# Reshaping an antibody against a cation transporter

The target, a cation transporter sequence from the Bacteroidota/Chlorobiota group: MTEILSISGMSCQGCVASVQKAISRLPVEKAEVEIGKAMVEFDESKVTHHQLVEVIEDAGFEVAATW

The starting antibody Fv: VH: EVQLQQFGAELVKPGASVKISCKASGYTSTRHFMDWVKQSHGKSLEWIGDIIPRSGNAVYNQKFKGKATLTVDKSSSTAYMELRSLTSEDTAIYYCARDGDGDDFHWGQGTSVTVSS VL: DIVMTQSPSSLSVSAGEKVTMSCKSSQSLVSELSKINFLAWYQQKPGQPPKLLISGASNRASGVPDRFTGSGSGTDFTLTISSVQAEDLAVYYCQNGLGPPRTFGAGTKLELK

Predicted starting complex, target first:
């Protein structure tokens, strides 16, 4: 499954790296991050939407409800 | 000025545990990871894991699961790494490192752990 | 694990010469969405902790001289020092920023003749 997340609080390349690090804590298949957005490929049996939101918010960013 | 303060040396016996600290100061951003890195005797660097001080959530290199435990004390801005069941192979310099303000990345001075047999 | 392979293991050059060193990753480190390469270069001088030189494969960290240039994308990366100074004596490490684990290369040692 592929999910696109809108993320607020990102303003620089360091923020992109931090969001990437946050998502990498989960067993996702692929994550691609840019300012304001992440595209995540994952197996729904291994990773949930809630887990994705949780790791990003733990890192200090906010996920907008784009679903 | 941003700083990661580590103390310089620990001498410990095989089979014991050691807990080393890394105190952060001078940072204005709350968005960071604290990384821990091992360097044996002028050799390459090994990533041990990282911790998000905001939540206390830690992720480990599989090689160091069971060896290292990462924790934080948010009230003192101090991260800790505990190494357990020490052997001579654990003799190394251990660094903490984190993002600075902006796109910088900063390292502590390292703690030298020596496991004497 | 992403394997980071650096070459050569050591270089011996005279001051003022141009130096290049290679870092290759076993997986692509480029984000297709942002085009950012999650590759960092560190300099470690004798007796000191590592210091960030280059982030994002090509972005010099604050205070790093213009003679240091990072280049490459995907799996092949290069650090270039255009005119080596005496103070550049160090070991240079690359690190994958994707992980985990966020692995390092074995390093390239730069020596001055």
């Amino acid at each position: 499954m592929t999910e696109i997340l809108s993320i607020s609080g990102m303003s620089c390349q360091g923020c992109v790296a931090s969001v990437q690090k946050a998502i990498s804590r989960l067993p996702v298949e692929k994550a691609e991050v840019e300012i304001g957005k992440a595209m995540v490929e994952f197996d729904e049996s291994k990773v949930t939407h809630h887990q994705l939101v949780e790791v990003i918010e733990d890192a200090g960013f906010e996920v907008a409800a784009t679903w | 000025e941003v700083q990661l303060q580590q103390f310089g040396a620990e001498l410990v016996k095989p089979g014991a545990s050691v807990k080393i600290s890394c105190k952060a100061s001078g940072y204005t951003s709350t968005r960071h990871f604290m990384d821990w890195v091992k360097q044996s005797h002028g050799k390459s660097l090994e990533w041990i894991g990282d911790i998000i001080p905001r939540s206390g959530n830690a992720v480990y290199n599989q090689k160091f699961k069971g060896k290292a435990t990462l924790t934080v004390d948010k009230s003192s801005s101090t991260a800790y790494m505990e190494l357990r069941s020490l052997t001579s192979e654990d003799t190394a310099i251990y660094y903490c490192a984190r993002d600075g303000d902006g796109d910088d990345f900063h390292w502590g001075q390292g703690t030298s752990v020596t496991v004497s047999s | 694990d992403i394997v980071m392979t650096q070459s050569p293991s050591s270089l011996s050059v005279s001051a003022g010469e141009k130096v290049t060193m290679s870092c290759k990753s076993s997986q692509s480190l480029v984000s297709e969405l942002s085009k950012i390469n999650f590759l960092a270069w560190y300099q470690q001088k004798p007796g000191q902790p590592p210091k960030l030189l280059i982030s994002g494969a090509s972005n010099r960290a604050s205070g790093v001289p213009d003679r240091f240039t990072g280049s490459g994308s995907g799996t092949d990366f290069t650090l270039t020092i255009s005119s080596v100074q005496a103070e550049d004596l160090a070991v240079y490490y690359c690190q994958n920023g994707l992980g985990p684990p966020r692995t390092f290369g074995a390093g390239t040692k730069l020596e001055l003749k």

The site centres on a helix bearing Q20 and the basic K21 and R25, flanked by an acidic helix end around D58 and a strand carrying E32 to E34. Antibody residues are marked heavy or light, and unmarked residues are the target's. Numbering runs sequentially along each chain. All structures and binding outcomes here are computed predictions, not measurements.

## 1. Heavy F33S + heavy R54K

Heavy F33 rests against K21 and A22, and heavy R54 against D58 and G60. If the starting design acquires both replacements, which way does binding move?

Downward, the prediction says. Neither new residue keeps a steady contact, so either loss could be responsible.

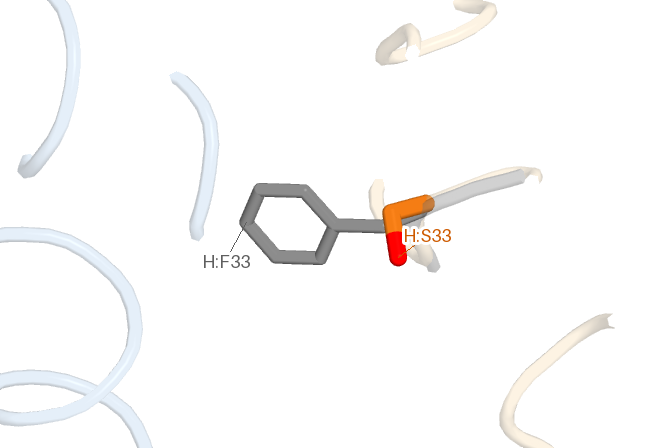
Heavy F33S, with the old binder laid onto the new pose: old side chain gray, new orange, and no target residue (otherwise blue) near enough to draw. The close-ups each come from a single predicted structure, whose polar contacts are dashed; the description keeps to bonds found in a majority of the models.

## 2. Heavy F33L + heavy I52L + light S34V

Heavy F33 touches K21 and A22, heavy I52 meets R25 and D58, and light S34 grazes V33. Are these replacements likely to reinforce the interaction?

No, they are predicted to undermine it severely. Heavy L33 loses A22, heavy L52 adds A59, and light V34 brushes E32. Losing the aromatic ring may matter, but that change is not isolated.

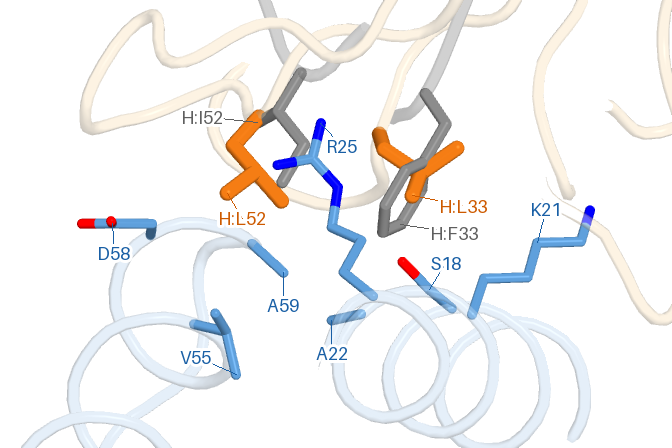
Heavy I52L and heavy F33L beside K21, A22, R25 and D58.

## 3. Heavy R54Y + light S34T

Heavy R54 lies against D58 and G60, while light S34 hardly reaches V33. What verdict describes this mutant's predicted effect on binding?

Decline. Heavy Y54 keeps only G60, and light T34 meets E34. Removing a positive charge beside an acidic patch is a plausible cost.

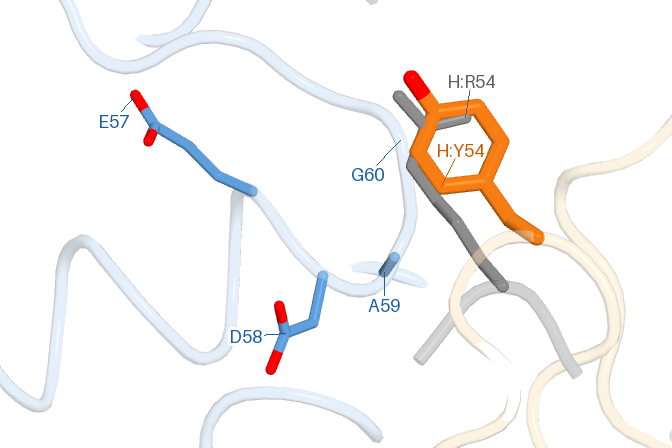
Heavy R54Y with E57, D58, A59 and G60.

## 4. Heavy I52K

Heavy I52 sits against R25 and D58. Where would binding go with lysine there?

Sharply downward, as modelled. The lysine hydrogen-bonds to the D58 backbone but leaves R25, and heavy F33 loses K21. A positive charge probably fits poorly so near R25.

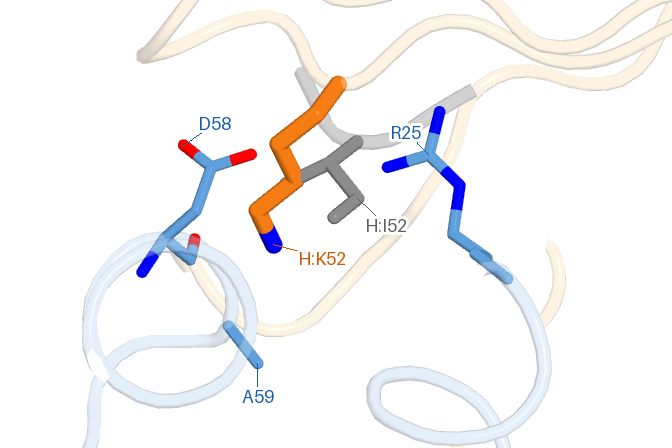
Heavy I52K with R25, D58 and A59.

## 5. Light E32Y

Light E32 hydrogen-bonds through its backbone to the target's E32. Is tyrosine likely to strengthen the interaction?

No, predicted binding stays about the same. The bond survives, as suits a contact that does not use the antibody's side chain.

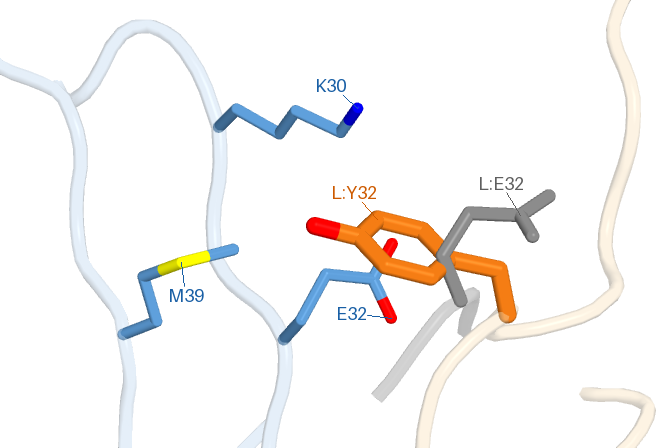
Light E32Y near the target's K30, E32 and M39.

## 6. Light F38Y

Light F38 covers A17 and Q20. What is the expected consequence of adding a hydroxyl?

Improvement. The ring keeps both contacts. Elsewhere, heavy D35 gains a salt bridge to K21, and heavy R54 trades packing against D58 for a hydrogen bond to its backbone, so the benefit may be indirect. This mutant becomes the current lead.

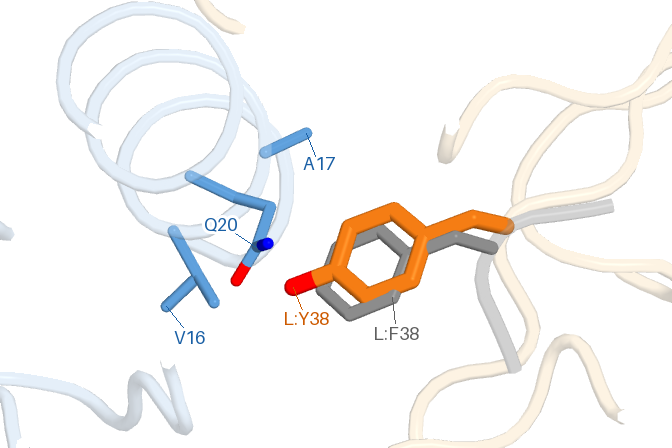
Light F38Y with V16, A17 and Q20.

## 7. Heavy R54Y

Heavy R54 now bonds to the D58 backbone and touches G60. If the current lead takes tyrosine here, which way does binding move?

Downward, by prediction. Tyrosine touches D58 without the hydrogen bond, and heavy D35 loses its salt bridge. Made alone, this replacement supports the idea that arginine suits the acidic helix end.

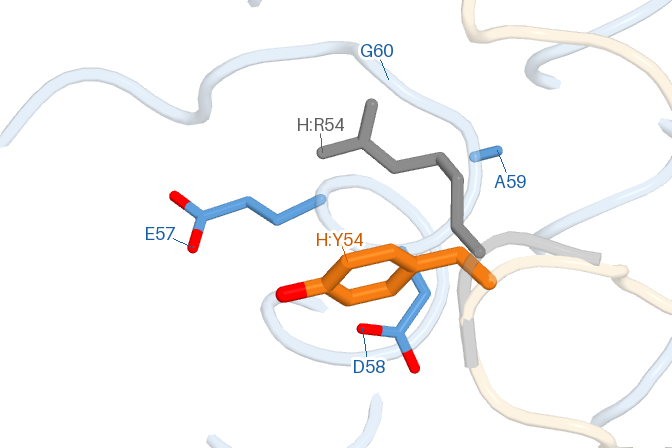
Heavy R54Y beside the stretch from E57 to G60.

## 8. Light L98H

Light L98 leans on Q20. Is histidine likely to reinforce the interaction?

No, a large loss is predicted. Histidine only skims Q20 and S24, suggesting that its flat, polar ring cannot reproduce leucine's fit.

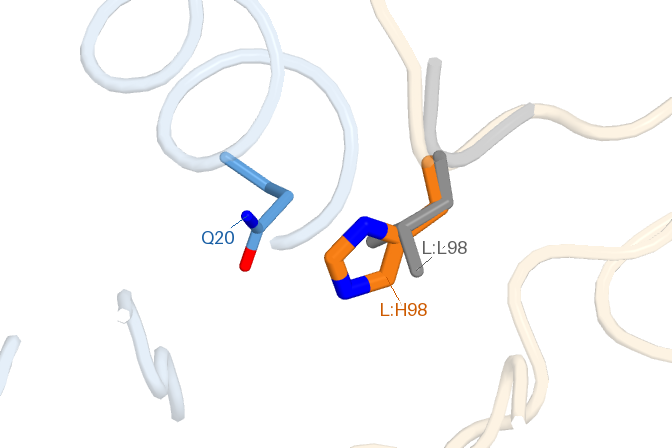
Light L98H next to Q20.

## 9. Heavy D101K + light R102Y

Heavy D101 grazes C15 and S18. Light R102 hydrogen-bonds to S24 and presses against the like-charged K21. Which word sums up the predicted effect on binding?

Improvement. Heavy K101 bonds to the G60 backbone and touches F61, while light Y102 keeps K21 and S24 without the positive charge. New contacts and relieved repulsion may both contribute. Both replacements join the current lead.

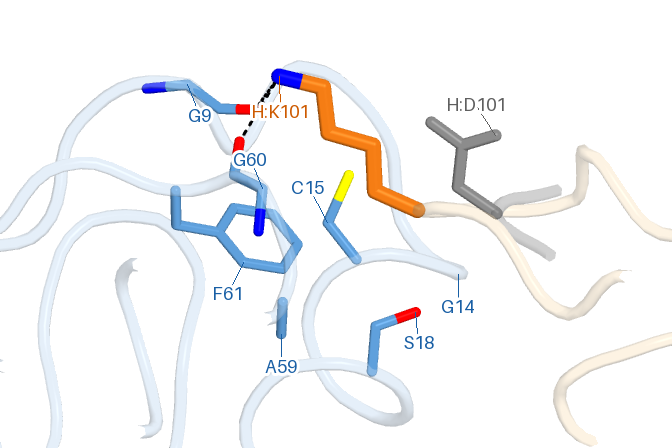
Heavy D101K with C15, S18, G60 and F61.

## 10. Heavy D50V

Heavy D50 forms salt bridges with K21 and R25. Where would valine send binding?

Steeply downward, in the prediction. The complex cannot be modelled reliably, so new contacts are unknown. The likely cause is removing a negative charge that serves both basic residues.

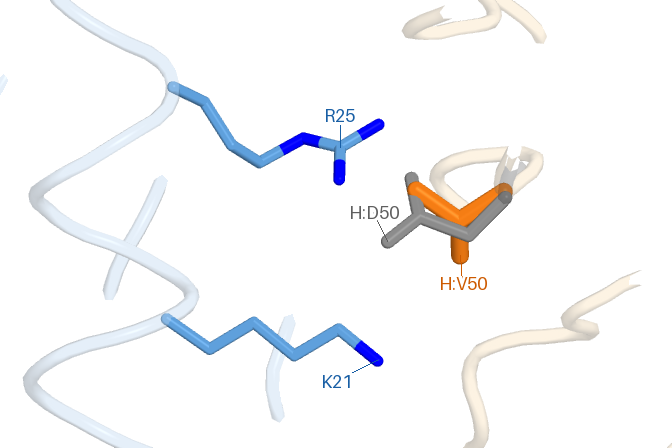
Heavy D50V laid onto the earlier pose, with K21 and R25.

## 11. Heavy D99G + heavy G100Y + light E32R

Heavy D99 pairs with K21, while the backbones of heavy G100 and light E32 bond to the target's S18 and E32, respectively. Is this mutant likely to bind more firmly?

No, binding is expected to stay about level. Those bonds disappear, while heavy F33 gains contact with S18 and heavy D50 settles against K21. Other acidic partners of K21 may make heavy D99 dispensable, though the replacements could offset one another. The current lead stays.

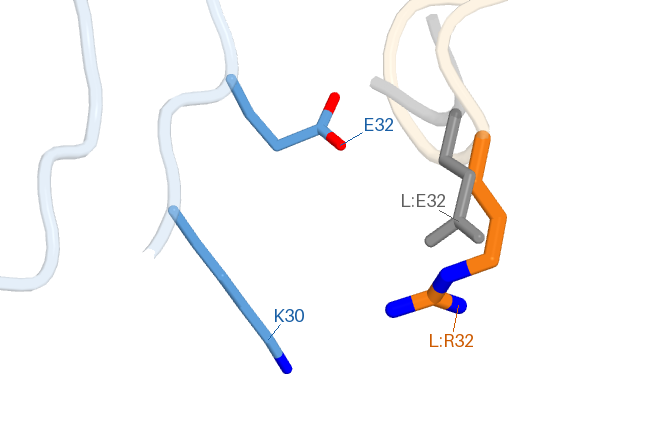
Light E32R near the target's K30 and E32.

## 12. Light L33V

Light L33 touches E32 and E34, and its backbone bonds to E32. What binding change is predicted?

None. Valine still touches E32 but loses the bond and E34, so this edge of the interface appears forgiving. The replacement is not kept.

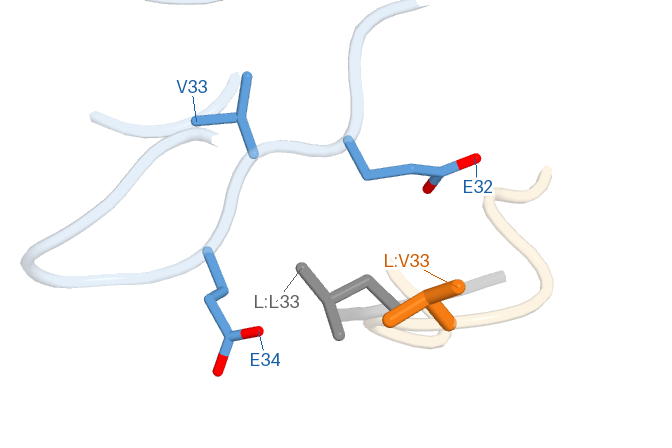
Light L33V along the target's E32, V33 and E34.

## 13. Heavy R31E + heavy F105P + light I36L

Heavy R31 bonds to the E57 and F61 backbones, touches D58 and G60, and forms a salt bridge with E62. Heavy F105 has no lasting contact, and light I36 meets V16. Which way would these replacements move binding?

Upward, the prediction says. Heavy E31 lies against D58, A59 and G60, heavy P105 stays off the target, and light L36 keeps V16. Light Y38 gains a hydrogen bond to Q20. With the arginine's bonds gone, the contacts do not readily explain the gain. All three replacements enter the current lead.

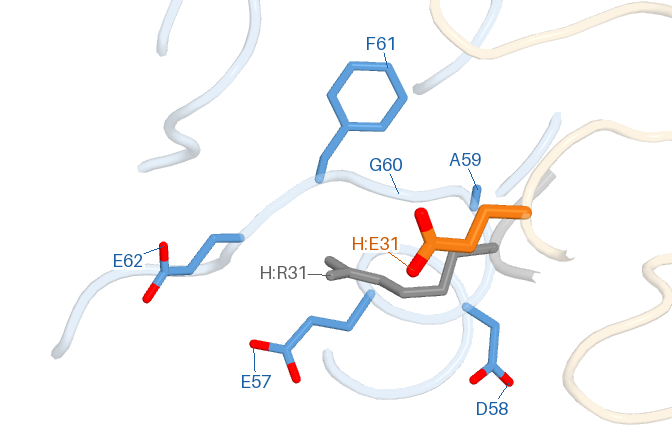
Heavy R31E beside the stretch from E57 to E62.

## 14. Heavy D35F + heavy S55A + heavy G102I

Heavy D35 pairs with K21, heavy S55 brushes D58, and the heavy G102 backbone bonds to S18. Are these replacements likely to strengthen the interaction?

No, it is predicted to weaken greatly, and no dependable arrangement emerges. A lost salt bridge or crowding where glycine sat could each be responsible.

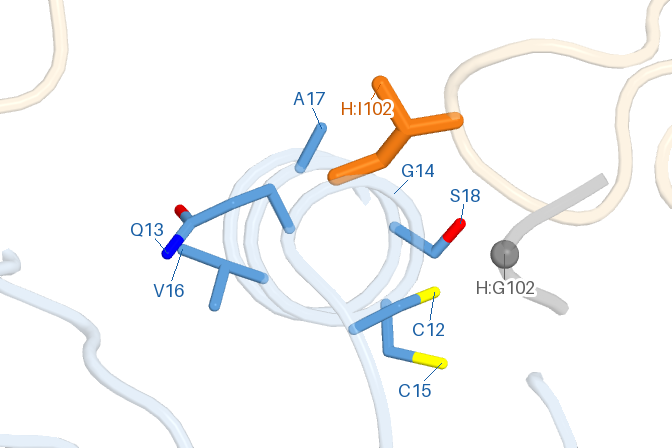
Heavy G102I laid onto the earlier pose, with C12 through S18.

## 15. Light Y38H + light Y102F

Light Y38 covers A17 and Q20 and hydrogen-bonds to Q20, while light Y102 rests on K21. What verdict describes the expected binding change?

None. Light H38 keeps only its packing against Q20, and light F102 still meets K21. Neither hydroxyl seems essential in this setting. The current lead is unchanged.

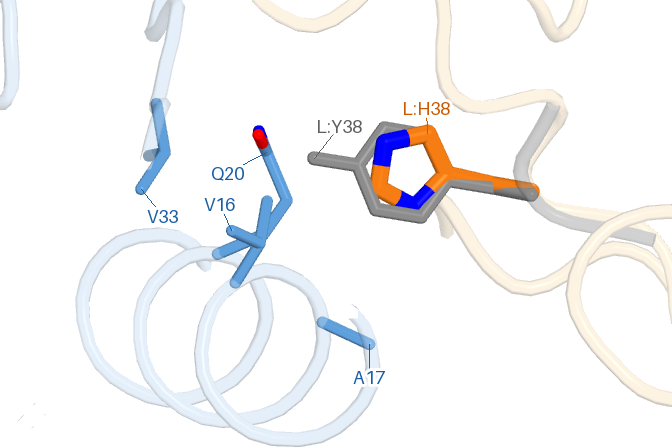
Light Y38H with V16, A17, Q20 and V33.

## 16. Heavy F33R + heavy D50M + light S31L

Heavy F33 spans K21, A22 and R25, heavy D50 pairs with K21 and R25, and light S31 hydrogen-bonds to E32. Where would this mutant take binding?

Far downward, as computed, with no trustworthy placement on the target. Removing an acid while adding arginine probably sets up repulsion with the basic helix.

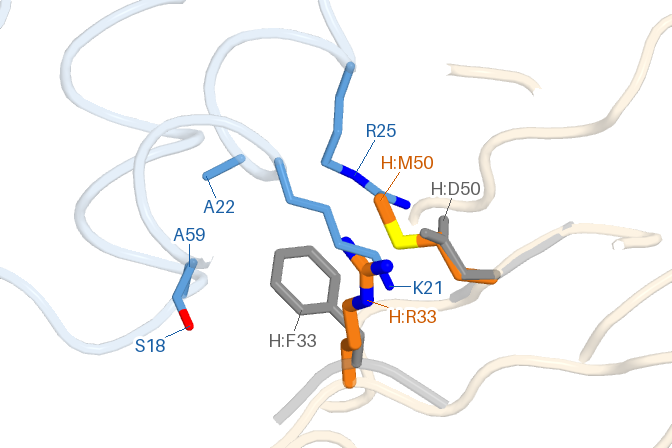
Heavy F33R and heavy D50M laid onto the earlier pose, near K21, A22 and R25.

## 17. Heavy F33Q + heavy A58E + light E32H

Heavy F33 covers K21, A22 and R25, and heavy A58 grazes R25. Light E32 pairs with K30 and bonds through its backbone to the target's E32. Is the interaction likely to be reinforced?

No, it is predicted to weaken. Heavy Q33 keeps only K21, heavy E58 still hardly reaches R25, and light H32 retains the backbone bond but loses the salt bridge. Reduced coverage of the helix is a plausible cause.

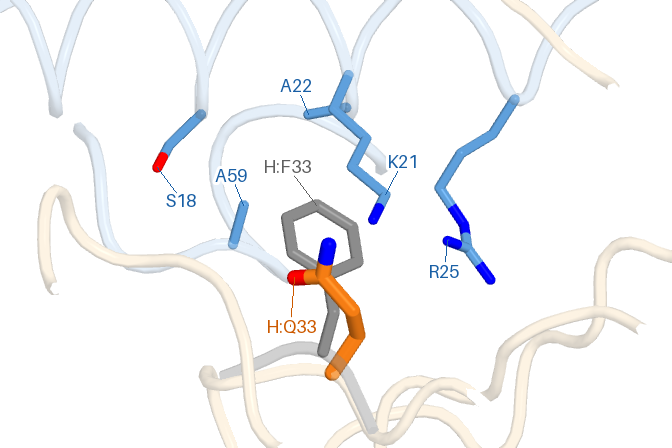
Heavy F33Q with S18, K21, A22, R25 and A59.

## The resulting design

The best design is mutant 13, predicted to bind far better than the start. It carries heavy R31E + heavy D101K + heavy F105P + light I36L + light F38Y + light R102Y.

Its sequence: VH: EVQLQQFGAELVKPGASVKISCKASGYTSTEHFMDWVKQSHGKSLEWIGDIIPRSGNAVYNQKFKGKATLTVDKSSSTAYMELRSLTSEDTAIYYCARDGKGDDPHWGQGTSVTVSS VL: DIVMTQSPSSLSVSAGEKVTMSCKSSQSLVSELSKLNYLAWYQQKPGQPPKLLISGASNRASGVPDRFTGSGSGTDFTLTISSVQAEDLAVYYCQNGLGPPYTFGAGTKLELK

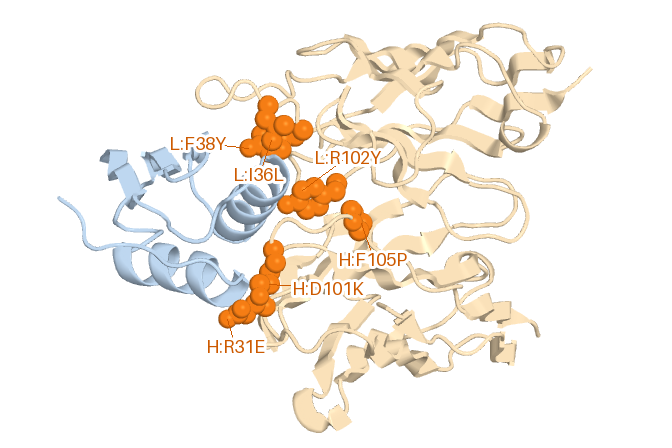
The final complex, with the target pale blue, the antibody pale orange and side chains that differ from the start as orange spheres.

The predictions favor meeting K21 and R25 with acids and uncharged packing residues: aspartate at heavy 50, supported by heavy D35, with phenylalanine at heavy 33, isoleucine at heavy 52 and a neutral aromatic at light 102. Every mutant replacing heavy F33 fares worse, although none changes it alone. Around this core, they favor arginine at heavy 54 beside D58, and leucine at light 98 with a ring at light 38 against Q20. Light 32 and light 33, along the strand, appear more tolerant.

They argue against removing the charge of heavy D50, bringing positive side chains close to K21 and R25, and placing tyrosine at heavy 54 or histidine at light 98.